Designing a minibinder against a Mor transcription activator domain

This site on a Mor transcription activator domain-containing protein from Roseobacteraceae posed a problem of mixed chemistry. Nonpolar target residues such as V48, M49, L70 and L101 shared the surface with acidic E41 and E104 and basic R19, R75 and K116. A binder had to cover the greasy parts while leaving the charges with partners or access to water. All structures and outcomes here were computed, and none was measured.

Target sequence: MSHLPDNPTPDRPPAPEARPAIRYPRHPAHLDPYIEVLGPELAVSFLVMFGGAPLYFPDDPMGRSSAEHLIGAVRLRELGQRMPSNRVAIPMPKNWLIRALHAEGLSMPQICRTLKTSHSNVKRTLREARQGRYDD

Starting binder: EETEEERQERIFKERRRAVAAIVAALEANRLARAASGGEPDPSSPTEEDFRTFQSFMDWVFSQ

The starting design, the first running best, had two helices joined by a loop. Its first helix crossed target V48 and M49, its loop passed target E41, and its second helix lay by target H69 and I71.

1. R10E/E14D/R33E gave a predicted loss. In the first helix, binder R10 had sat near the like-charged target K116, E14 had formed a salt bridge with that lysine, and R33 had hydrogen-bonded to the backbone of target R19 and P20. The mutant could not be placed reliably. Glutamate cannot donate those bonds and aspartate has less reach, which may have outweighed any relief of repulsion.

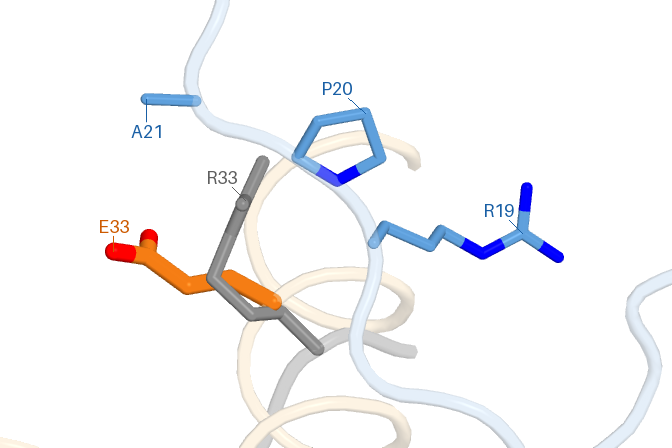
R33E is overlaid on the earlier pose near target R19, P20 and A21, with the old side chain gray, the new one orange and target residues blue. Only one of the repeated predictions is pictured each time, with dashes for its possible hydrogen bonds; the text counts only contacts that most of the models share.

2. A25R also produced a predicted loss. Binder A25, in the first helix, had only grazed target L106. With arginine there the binding mode became uncertain, so contacts offered no explanation.

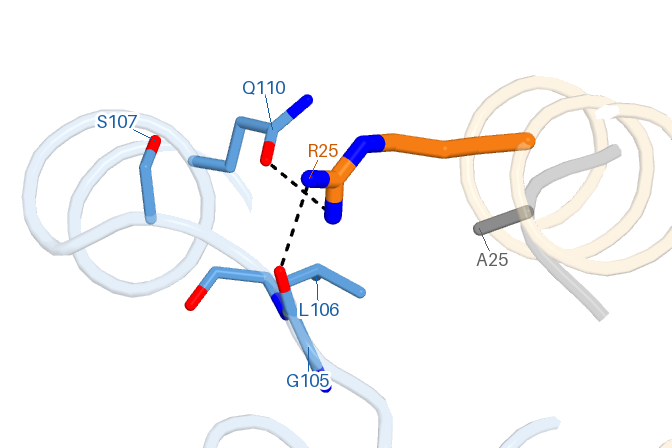
A25R is shown beside target G105, L106, S107 and Q110.

3. For R15L/A25I, the result was a predicted loss. Binder R15 had lain against target M49 while hydrogen-bonding to the backbone of M49 and G51. No dependable placement emerged. Leucine cannot make those bonds, a plausible cost, although the bulkier I25 near target L106 may also have mattered.

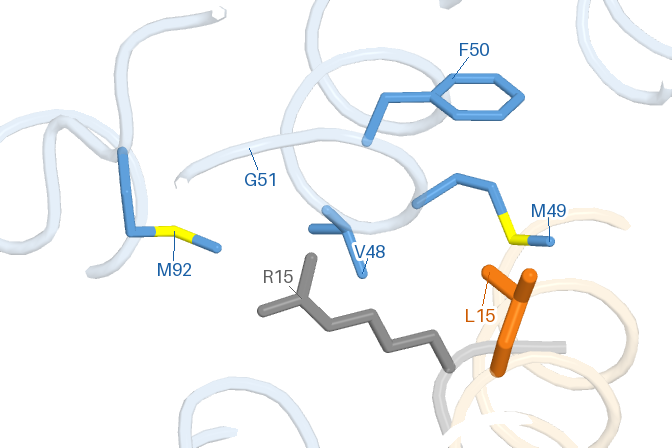
R15L is overlaid on the earlier pose by target V48, M49, F50 and G51.

4. S43N left the prediction essentially unchanged. In the binder's loop, serine had brushed target I22, Y24, P40 and E41, while asparagine brushed only P40 and E41. One marginal polar contact seemed as good as another, and the starting design remained the running best.

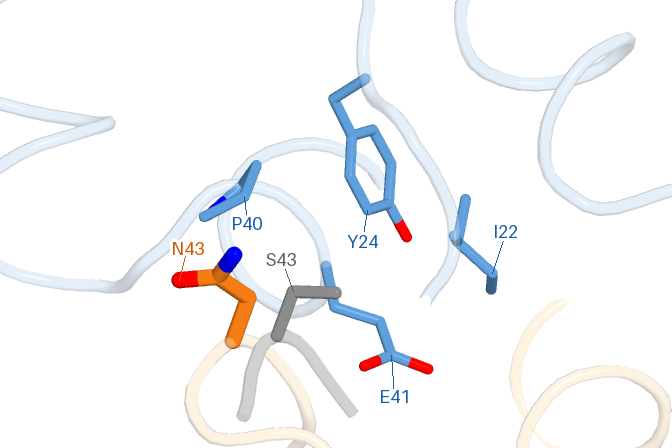
S43N is shown with target I22, Y24, P40 and E41.

5. A predicted loss followed R15N/P45H/W59H. Besides shortening binder R15, this replaced the loop proline resting on target E41 and the second-helix tryptophan resting on target H69. The mutant's position was unresolved. Asparagine probably could not reach the backbone groups that arginine had bound, but any of the edits could have been responsible.

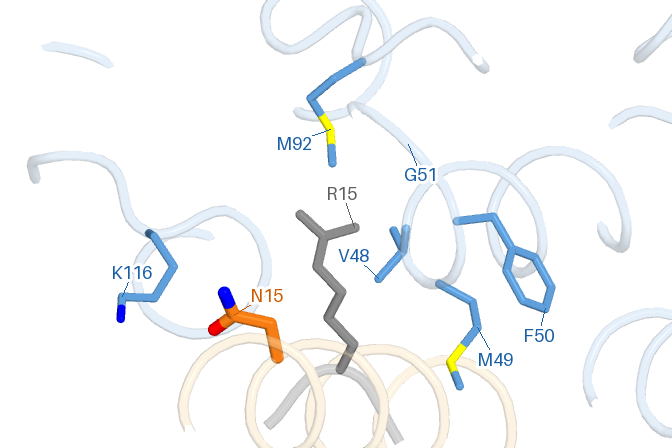
R15N is overlaid on the earlier pose near target V48, M49, F50 and G51.

6. N29R/S43N/T52R brought a predicted gain and became the running best. Binder N29, in the first helix, had lacked a steady partner, whereas R29 lay on target I22 and hydrogen-bonded to the P20 backbone. Binder N43 bonded to the target I22 backbone. In the second helix, T52 had touched target I71, while R52 spread over L70, I71 and G72. The arginines' reach may have compensated for their nearness to target R19 and R75. S43N alone had been neutral, which pointed toward the arginines without separating them.

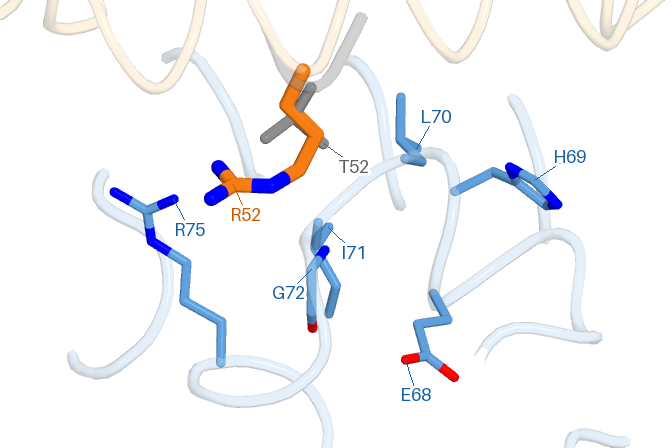
T52R is shown beside target L70, I71, G72 and R75.

7. L26E/D41K/S44Y caused a large predicted loss, and no trustworthy complex was obtained. Binder L26, in the first helix, had leaned on target E41 and E104, so glutamate there may have been repelled. In the loop, lysine replaced an aspartate bonded to the target I22 backbone, and bulky tyrosine replaced a serine that skimmed target E41. Their separate costs were unknown.

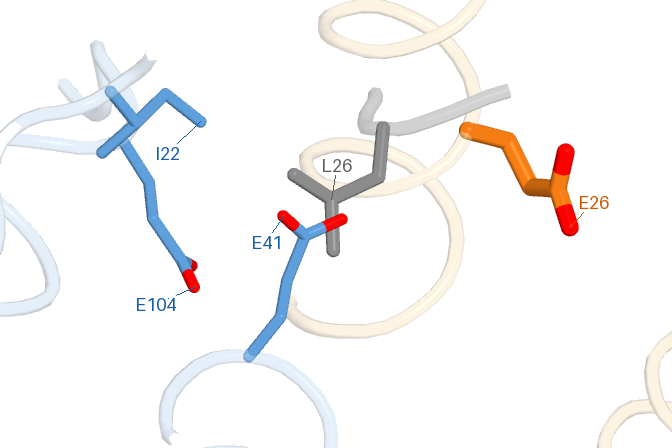
L26E is overlaid on the earlier pose with target I22, E41 and E104.

8. With D41P came a predicted gain, and the edit was kept. Binder D41 had rested on target A21 and bonded to the I22 backbone, whereas proline only grazed A21. Binder R52 picked up target H69, but several other contacts disappeared, so the contacts did not explain the gain. Proline may have stiffened the loop, or removing an acid near target E41 may have helped.

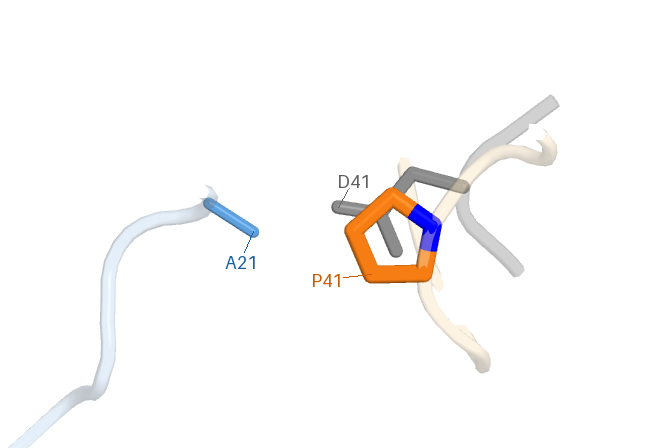
D41P is shown by target A21, with the old binder overlaid on the new pose.

9. L26Q/R52T led to a large predicted loss. Binder Q26 kept leucine's contact with target E41 and added hydrogen bonds to E41, S45 and E104. Binder T52, however, scarcely reached target H69, I71 and G72, which arginine had covered, and lost the bond to the I71 backbone. Either the shorter side chain at 52 or the cost of stripping water from glutamine could have been to blame. New hydrogen bonds did not guarantee a better design.

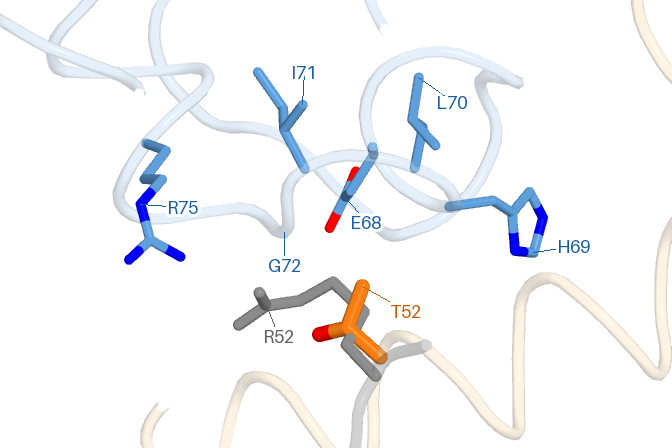
R52T is shown with target H69, L70, I71 and G72.

10. A25R/S44A yielded a predicted gain, and both edits were carried forward. Binder A25 had had no steady contact, but R25 lay along target G105 and L106 and hydrogen-bonded to the G105 backbone. Binder A44, like serine, only skimmed target E41. Arginine suits exposed carbonyls near a helix end, yet A25R alone had been a loss in the starting design. Any benefit therefore seemed to depend on S44A or the intervening edits.

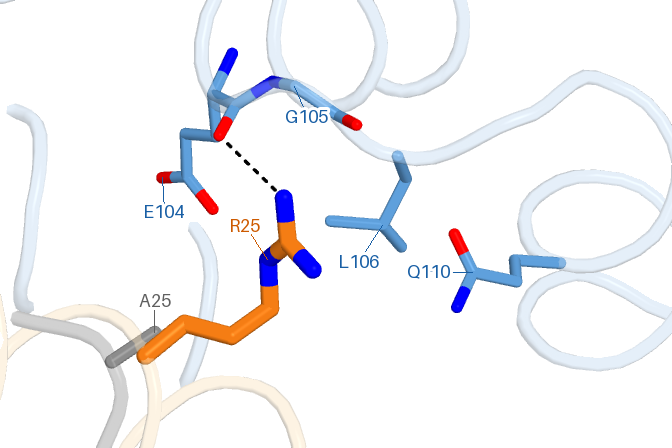
A25R is shown against target E104, G105, L106 and Q110.

11. R15L/S36Y/A44W resulted in a large predicted loss, with no credible placement. Leucine again removed binder R15's means of bonding to the backbone of target M49 and G51. Binder S36, late in the first helix, had touched target A18, and binder A44 had been near target E41. Large rings may have crowded both spots.

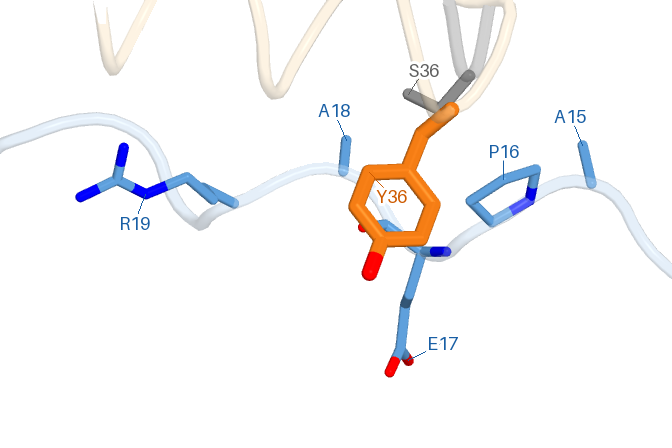
S36Y is overlaid on the earlier pose beside target P16, E17, A18 and R19.

12. A28S made no appreciable predicted difference and was not kept. Alanine at this first-helix position had no steady partner, and serine made only glancing contact with target R19, apparently too peripheral to matter.

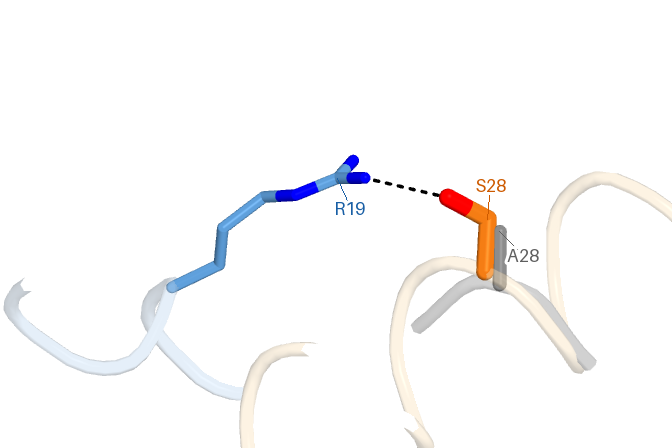
A28S is shown near target R19.

13. The outcome of N43E was a predicted loss. Binder N43 had by then settled against target G39, while glutamate found no lasting contact. Neighboring binder P45 also left target E41, and other contacts shifted. The longer, charged side chain may have fitted this loop position poorly.

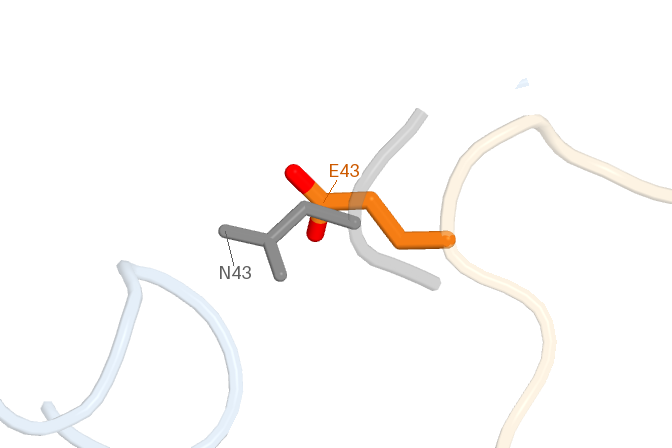
N43E is shown with the old binder overlaid on the new pose and no target residue close enough to draw.

14. R16L delivered a large predicted gain and became the running best. Both side chains lay against target M49 from the binder's first helix. Leucine probably offered methionine a better nonpolar partner, without a charge to accommodate. Elsewhere, binder F12 gained target S66, and binder R52 left target I71 and G72 while bonding to the E68 backbone. Unlike its neighbor R15, R16 had had no hydrogen bonds with the target to give up.

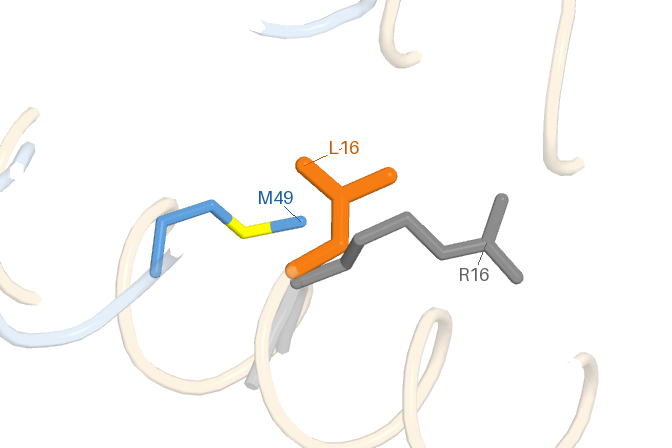
R16L is shown against target M49.

15. R29N/N43D was about level in the prediction and was not adopted. Binder N29 hydrogen-bonded to target R19, replacing arginine's P20 backbone bond, its contacts with R19 and I22, and its like-charge pairing. Binder D43 rested on target G39 instead of bonding to the E36 backbone. Unless opposing effects canceled, R29 was dispensable here, and charge alone did not explain the N43E loss.

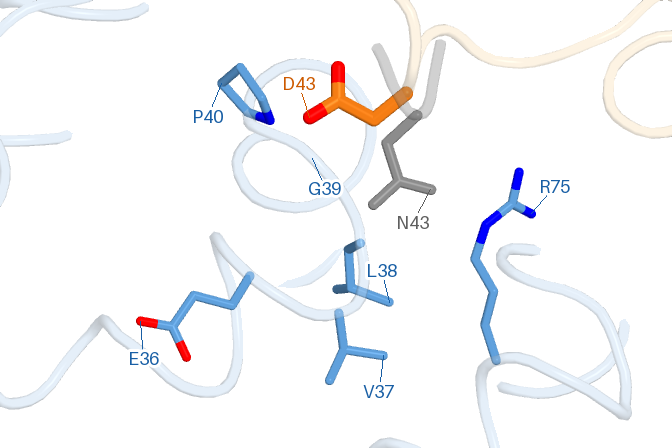
N43D is shown with target E36, V37, L38 and G39.

16. R25P/P41K/N43D incurred a large predicted loss and left the binding mode undetermined. Proline removed the binder side chain that had bonded to the backbone of target E104 and G105, and it probably disturbed the first helix. In the loop, K41 gave up proline's rigidity, and D43 could not donate asparagine's bond to target E36. D43 had been tolerated in the previous mutant, making the other edits likelier causes.

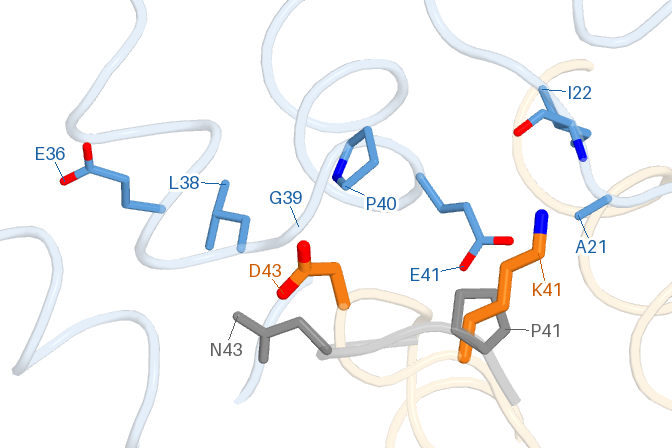
P41K and N43D are overlaid on the earlier pose near target A21, I22, E36, G39 and E41.

The best design overall was mutant 14, which carried R16L/A25R/N29R/D41P/S43N/S44A/T52R. It was a large predicted gain over the start, with a confidently modeled interface.

Final binder: EETEEERQERIFKERLRAVAAIVARLEARRLARAASGGEPPPNAPTEEDFRRFQSFMDWVFSQ

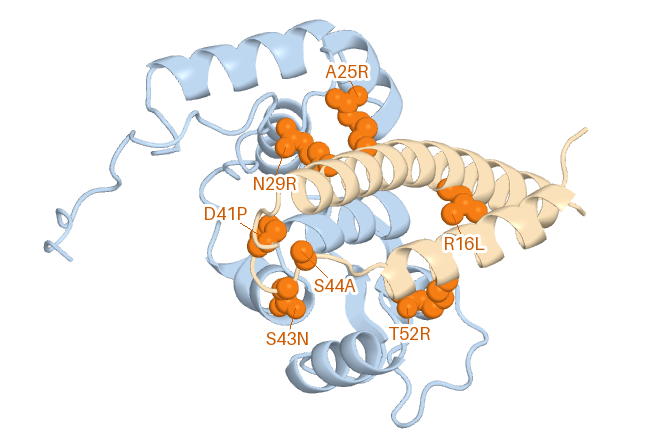
The final complex is shown with the target pale blue, the binder pale orange and side chains differing from the start as orange spheres.

The predictions favored nonpolar cover around target V48, M49 and L101 from binder F12, L16, V19 and I22, with the clearest evidence for leucine at 16. Binder F53 and F56 covered target L70 and H69. Around these contacts, the favored designs used arginines at 15, 25 and 52 to reach target backbone, although those at 25 and 52 won only alongside other edits. Binder E14 and D49 formed salt bridges with target K116 and R75, and the loop did best with proline at 41 and compact residues at 43 and 44.

The predictions disfavored glutamate at binder 43. They also argued against replacing binder R15 or L26, or placing proline at 25, lysine at 41 or large rings at 36 and 44, though each of these was tested only in combination.